Target, adenylate kinase from Candidatus Shapirobacteria: MSLNLFIIGPSGSGKSTQAKLIAQKYQLTHFSMGQLLRDEIATNSKLGLDAKKSVDQGTPVPDEIVLPILSQKLISLDNKNFIIDGFPRLVQQGHYIDRFLIDKGQQTSLLIHLLVDFLEIVRRRQLAGKDFQAEDQDRSDNTPKAIANRQKILYESNVNPILDYYRNQNKLFEIDGNRPIIN

Starting design, a 64-residue minibinder: MKGLLRIIRKLAREHPDKDVRGLAEDVIAIYKYHKNNPKATPDELDDAKKQLFELLFYVKALEQ

Modelled complex:
């Protein structure tokens, strides 16, 4: 029996920490999509050189580069028993990987979505970094609550298609980011 | 990155929607926080950079 997982969540949600705990408990291979891309770049392969252009500019790496790099990694794992953090970031990536896994006699088991308190994330950054607070303490649109609400809306606008896709397959598992899934 | 930051700064100064101006200020501040944090992981900085592009896509969607 294989367990094939994705985990996503906003910046500051602790998704890599949770992914490592899950991987340890269920004997899965953990990797982040960002690290996989950086590793490919370091090999100076054709895919790596193409990916480097987007990474250096801070632009999204195109799917015709991301998906072959991920498929190479999955093949090296016999296409099973993994947890990937930071993927998918677009719903069509989920479509592609689900089909790839099916063709290998596998499937996506669950997409794990970490639910967070955006206010706590914003407050942590303000306590750790002076620049986040520096300019205008009296504006009502610069309160931690206003920032948290805007960040939540931006995040949800980007991830909701992914969530809907896996929810419709009964493969969406949402957990409180303050509680490990293992407990 | 300099060209993308210029575009986002222009949104922060000039966009007619105050919520867009606020988002632009937010993503710049988050990027600078992670860029200047010696303990930030590469994935954390990458996520901050991607927020800049996510804002551009969000704003374009509002204009349609």
């Amino acid at each position: 029996m294989s367990l094939n997982l994705f985990i996503i969540g906003p910046s500051g949600s602790g998704k890599s920490t949770q992914a490592k705990l899950i991987a340890q408990k269920y004997q899965l291979t953990h990797f982040s999509m960002g690290q996989l891309l950086r590793d490919e770049i370091a090999t100076n392969s054709k895919l790596g050189l193409d990916a480097k252009k987007s990474v250096d500019q801070g632009t999204p790496v195109p799917d015709e580069i991301v998906l072959p790099i991920l498929s190479q990694k999955l093949i090296s794992l016999d296409n099973k028993n993994f947890i990937i953090d930071g993927f998918p970031r677009l719903v069509q990536q989920g479509h592609y990987i689900d089909r790839f896994l099916i063709d290998k006699g596998q499937q996506t088991s669950l997409l794990i979505h970490l639910l967070v308190d955006f206010l706590e994330i914003v407050r942590r950054r303000q306590l750790a970094g002076k620049d986040f607070q520096a300019e205008d303490q009296d504006r009502s649109d610069n309160t931690p609550k206003a920032i948290a609400n805007r960040q939540k809306i931006l995040y949800e606008s980007n991830v909701n298609p992914i969530l809907d896709y896996y929810r419709n397959q009964n493969k969406l598992f949402e957990i409180d980011g303050n509680r490990p899934i293992i407990n | 990155m300099k060209g993308l930051l210029r575009i986002i700064r222009k949104l922060a100064r000039e966009h007619p929607d105050k919520d867009v101006r606020g988002l632009a200020e937010d993503v710049i501040a988050i990027y600078k926080y992670h860029k200047n944090n010696p303990k930030a992981t590469p994935d954390e900085l990458d996520d901050a950079k991607k927020q800049l592009f996510e804002l551009l896509f969000y704003v374009k969607a509002l204009e349609q």

The target site combines basic side chains (Lys15, Arg38, Arg89, Arg150) with nonpolar surfaces around Pro60, Phe132 and Leu154. The binder faces it mainly with helices 2 and 3. All structures and binding changes here are computed predictions, not measurements. Each mutant is made from, and compared with, the current lead, initially the starting design.

## Mutant 1

What does Asp43Tyr, in binder helix 3, do to binding?

Result: Predicted binding is far weaker. Asp43 hydrogen-bonds to target Ser32 and forms a salt bridge with target Arg38. The mutant cannot be placed reliably, so lost charge and added bulk are only likely causes. Asp43 stays.

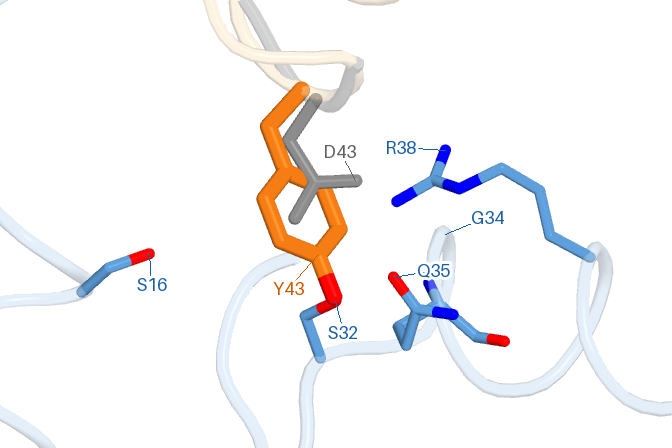
Asp43Tyr laid onto the earlier pose, with the old side chain gray, the new one orange and target residues, including Ser32 and Arg38, blue. Each close-up shows one of several predicted models, with close polar atoms joined by dashes; the text counts only contacts that most of the models share.

## Mutant 2

How does Asp26Gln, an acid-to-amide edit in helix 2, fare?

Result: It is predicted to be highly damaging and is dropped. Asp26 lies against target Ile147 and pairs with target Arg150. No dependable pose emerges for the mutant, but a neutral glutamine cannot supply that salt bridge, which may contribute.

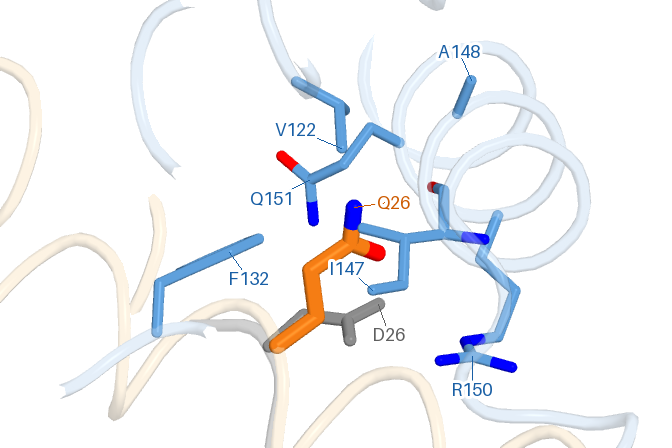
Asp26Gln laid onto the earlier pose, near target Ile147, Arg150 and Gln151.

## Mutant 3

What follows from Asp47Trp in helix 3?

Result: The mutant is predicted to bind far worse, so Asp47 stays. The aspartate bridges target Lys15 and Arg89. A large, uncharged ring plausibly suits this basic spot poorly, though the mutant's placement is too uncertain to tell.

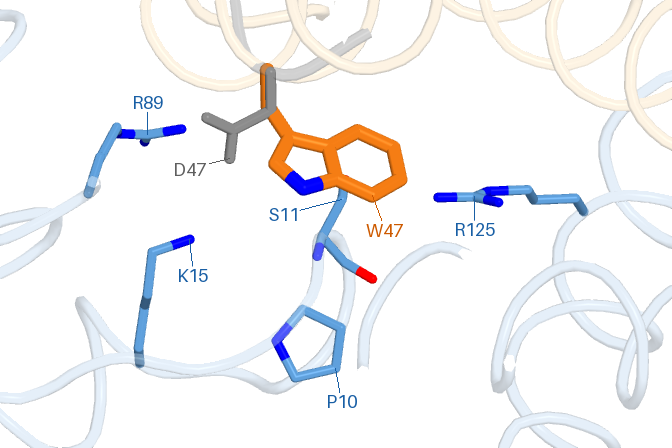
Asp47Trp laid onto the earlier pose, near target Ser11, Lys15 and Arg89.

## Mutant 4

What about Lys50Trp, a turn farther along helix 3?

Result: Predicted binding is far stronger, and this mutant becomes the current lead. Lys50 holds its positive charge against target Arg89. Tryptophan still meets Arg89 and also reaches target Pro60 and Leu90. The gain probably reflects both relief of repulsion and burial of nonpolar surface under the broad ring.

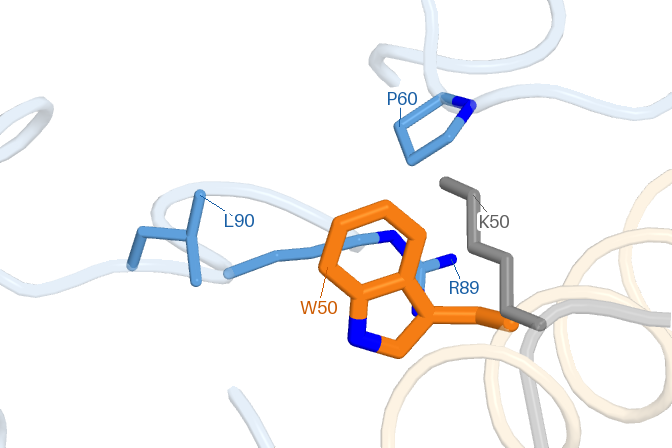
Lys50Trp with target Pro60, Arg89 and Leu90.

## Mutant 5

How do Leu23Met and His34Val, both in helix 2, fare together?

Result: The pair is predicted to be beneficial and joins the current lead. The flexible Met23 keeps leucine's contacts with target Arg150 and Leu154 and adds Ile153. Binder position 34 only grazes the target, before and after. Elsewhere, binder Lys18, Arg21 and Gly22 gain contacts around target Asp138 and Ser140. Neither edit can be credited alone.

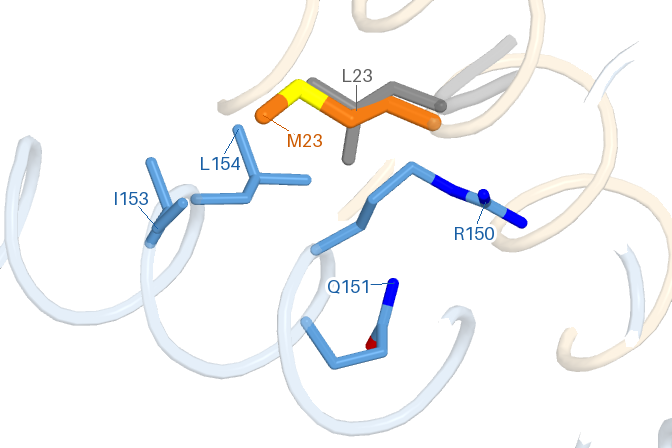
Leu23Met with target Arg150, Ile153 and Leu154.

## Mutant 6

What happens with Tyr33Leu in helix 2 plus Phe53Met in helix 3?

Result: Together they are predicted to be neutral, and neither is kept. Leu33 rests on target Arg125 as tyrosine does. Met53 retains target Pro60 but gives up Gly58 and Thr59. Contacts elsewhere are both gained and lost, so the changes may offset one another.

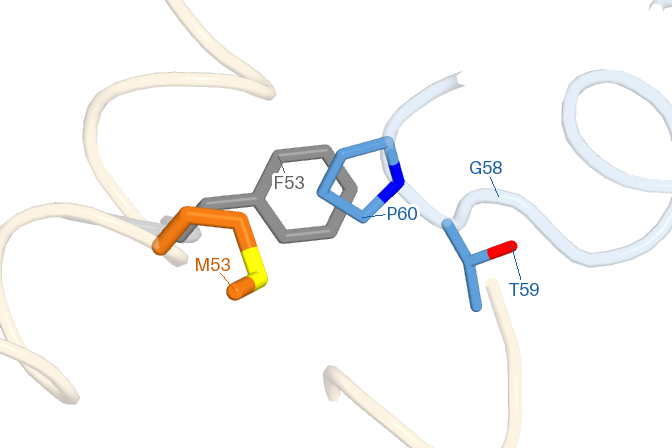
Phe53Met with target Gly58, Thr59 and Pro60.

## Mutant 7

What does Asp19Leu do, early in helix 2?

Result: This mutant is predicted to bind better and becomes the current lead. Despite its opposite charge, Asp19 hardly reaches target Arg150, whereas leucine settles against it. Arginine has a hydrocarbon stem, so nonpolar packing may be worth more here than an unpaired acid. The gain comes even as binder Lys18 and Arg21 lose their recent contacts.

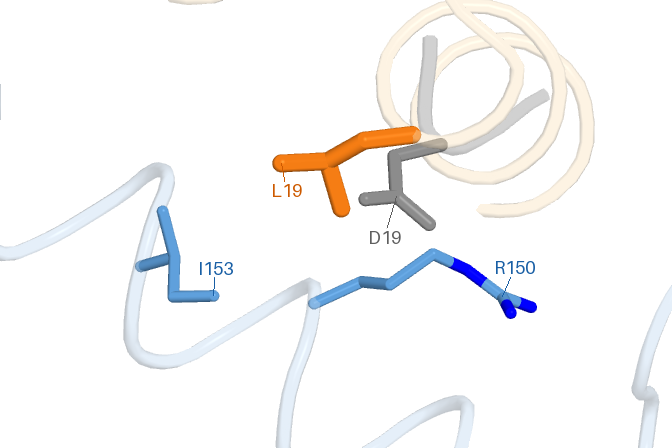
Asp19Leu with target Arg150 and Ile153.

## Mutant 8

How does the same exchange fare two turns later, as Asp26Leu?

Result: Predicted binding is weaker, and Asp26 stays. Leucine touches target Phe132, Ile147, Arg150 and Gln151, but the salt bridge is gone, and binder Leu19 and Met23 no longer lie against Arg150. Extra packing may explain why leucine costs less than glutamine, yet it apparently cannot replace the charge.

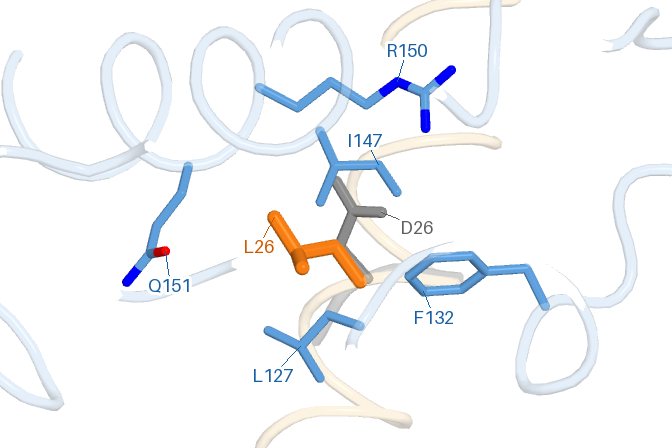
Asp26Leu with target Phe132, Ile147, Arg150 and Gln151.

## Mutant 9

What is the effect of Met23Arg in helix 2 with Glu54Val in helix 3?

Result: The pair is predicted to be deleterious and is dropped. Arg23 loses methionine's contacts with target Ile153 and Leu154, keeping only the like-charged Arg150. Val54 still meets target Leu154 and Asn158 but lacks the backbone hydrogen bond to the latter. Either edit could be responsible.

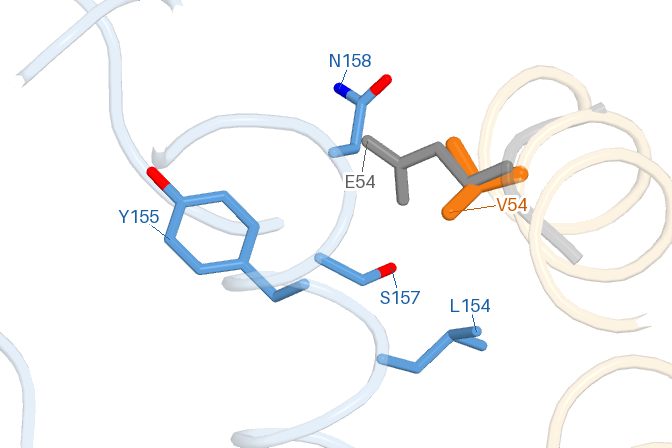
Glu54Val with target Leu154, Ser157 and Asn158.

## Mutant 10

What do Asp46Leu and Gln51Arg, both in helix 3, do?

Result: The mutant is predicted to bind worse and is set aside. Asp46 forms a salt bridge with target Arg38, while leucine merely brushes target Gly34 and Arg89. Arg51 preserves the hydrogen bond to target Gln151. The missing bridge is a plausible cause, although this pair cannot isolate it.

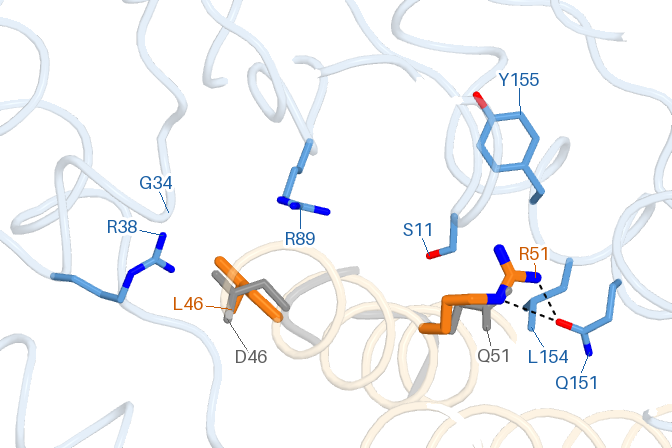
Asp46Leu and Gln51Arg with target Gly34, Arg38, Arg89 and Gln151.

## Mutant 11

How does Asp26Arg in helix 2 fare alongside Asp47Glu in helix 3?

Result: The combination is predicted to be severely damaging, and both aspartates stay. There is no trustworthy pose to inspect. Arg26 would face target Arg150 with a like charge, and the longer Glu47 might fit poorly between target Lys15 and Arg89, but their separate effects are unknown.

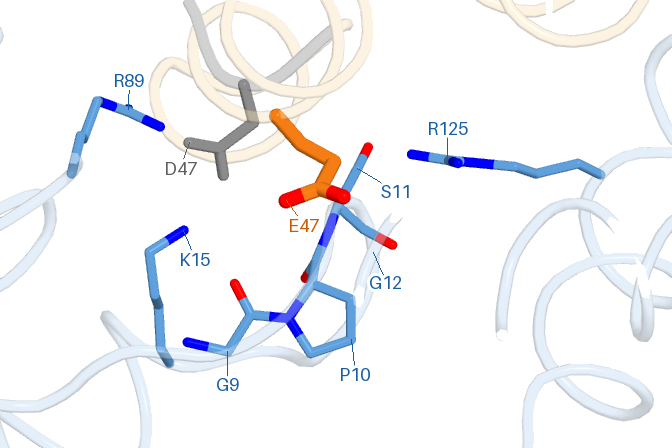
Asp47Glu laid onto the earlier pose, near target Ser11, Lys15 and Arg89.

## Mutant 12

Does Leu55Tyr, in helix 3, change binding?

Result: Predicted binding is about the same, so the current lead stands. Leu55 sits against target Leu154, which tyrosine only skims. Binder Gln51 gains contact with Leu154 as binder Glu54 loses it, suggesting that the packing is simply redistributed.

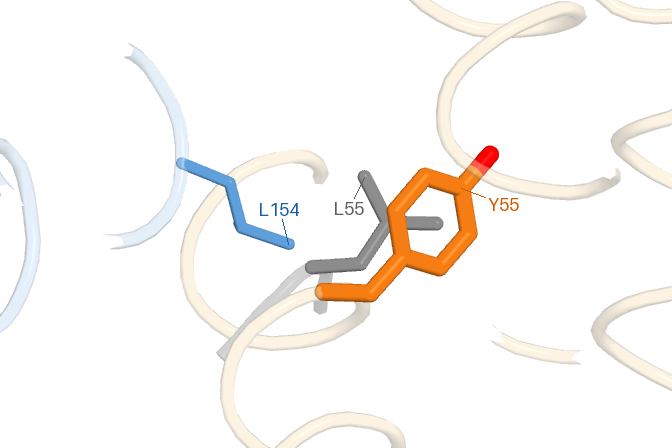
Leu55Tyr with target Leu154.

## Mutant 13

What does Leu4Asn do in helix 1?

Result: It is predicted to be neutral and is not kept. Leucine scarcely reaches target Gly58, while asparagine hydrogen-bonds to its backbone. Such a peripheral bond may gain little over bonding to water.

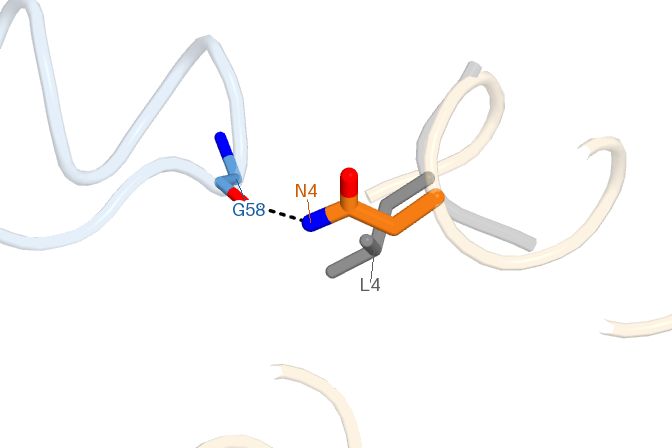
Leu4Asn with target Gly58.

## Mutant 14

And Arg9Lys, also in helix 1?

Result: Predicted binding is essentially unchanged, and Arg9 stays. Neither side chain makes lasting contact with the target, and the charge is preserved. Binder Ala29 loses its contact with target Phe132 at no evident cost.

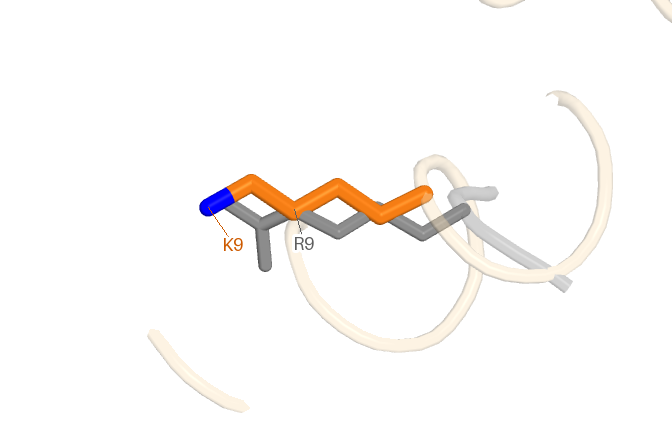
Arg9Lys, with no target residue near enough to draw.

## Mutant 15

How does Asp46Asn, in helix 3, fare?

Result: It is predicted to be deleterious and is dropped. Asparagine has nearly the shape of aspartate but loses the salt bridge to target Arg38, only grazing target Gly34 and Arg89. This single edit suggests that the charge matters, consistent with Mutant 10.

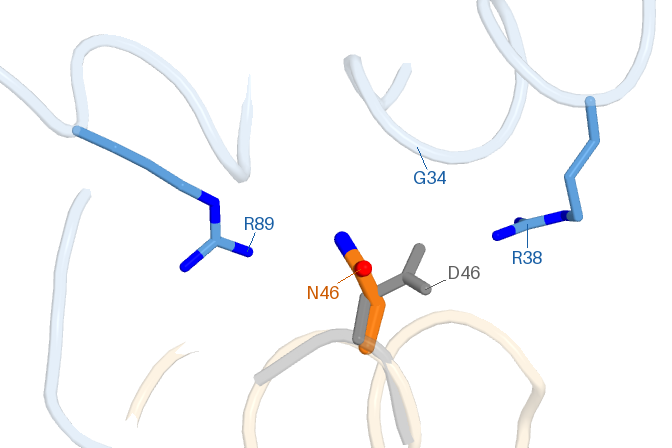
Asp46Asn with target Gly34, Arg38 and Arg89.

## Mutant 16

What comes of Leu19Val in helix 2 with Pro42Asp in helix 3?

Result: The pair is predicted to be tolerated, without gain, and is not carried forward. Val19 maintains the packing against target Arg150. Asp42 keeps proline's contact with target Arg38 and adds a salt bridge, perhaps a redundant one, since binder Asp43 and Asp46 already engage that arginine.

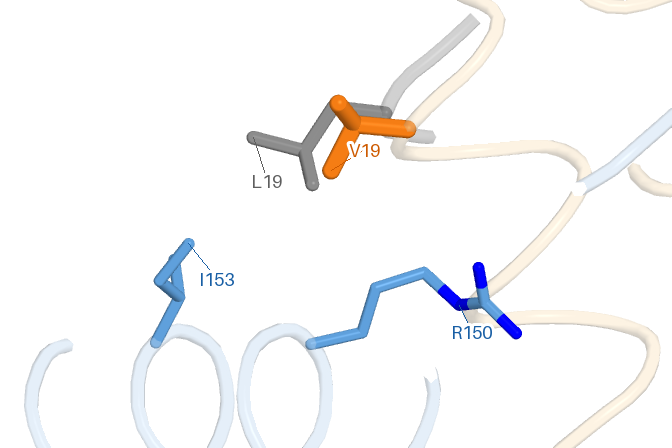
Leu19Val with target Arg150 and Ile153.

## Mutant 17

What do Leu4Ile in helix 1 and Glu54Gln in helix 3 do together?

Result: The mutant is predicted to bind about as well, leaving the current lead in place. Ile4, like leucine, hardly meets target Gly58. Gln54 retains the contacts with target Leu154 and Asn158, including the backbone hydrogen bond, so its charge appears dispensable.

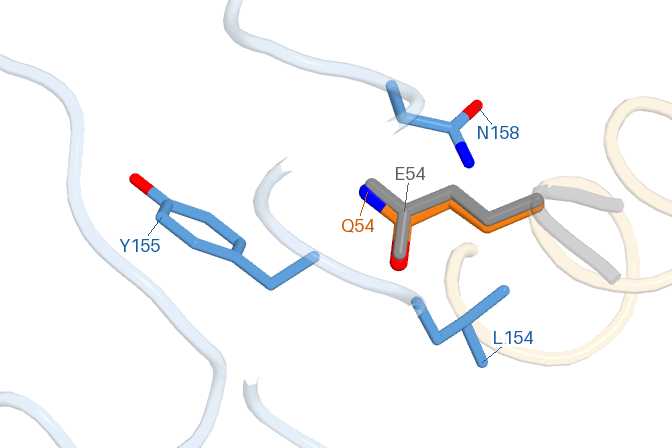
Glu54Gln with target Leu154, Tyr155 and Asn158.

## What this target wants

The best design is Mutant 7, which carries Asp19Leu, Leu23Met, His34Val and Lys50Trp. It has a confidently modelled interface and is predicted to bind far better than the start.

Final sequence: MKGLLRIIRKLAREHPDKLVRGMAEDVIAIYKYVKNNPKATPDELDDAKWQLFELLFYVKALEQ

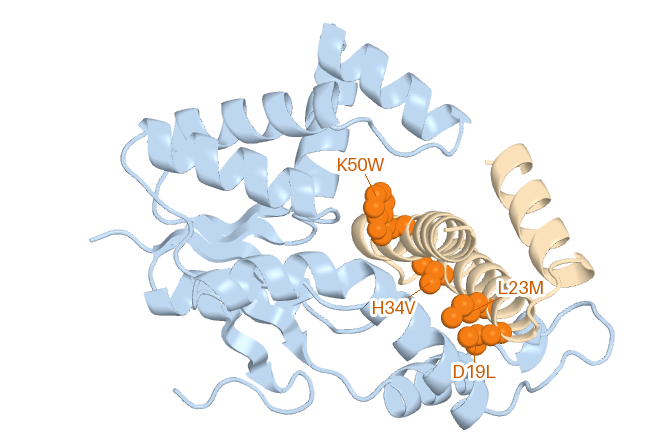
The final complex, with the target pale blue, the binder pale orange and side chains that differ from the start as orange spheres.

The predictions favor aspartates that pair directly with the target's basic residues: binder Asp26 with Arg150, Asp43 and Asp46 with Arg38, and Asp47 with Lys15 and Arg89. Around these they favor nonpolar packing. Tryptophan at binder position 50 covers target Pro60, Arg89 and Leu90, and leucine at 19 lies against target Arg150. Methionine at 23, favored jointly with valine at 34, reaches target Ile153 and Leu154.

The predictions argue against removing those paired charges, even for extra packing, and against lysine at 50 beside target Arg89. Arginine at 23 combined with valine at 54 is also disfavored. The edits tried at binder positions 4, 9 and 55 make little predicted difference, and an added hydrogen bond or salt bridge does not by itself ensure stronger predicted binding.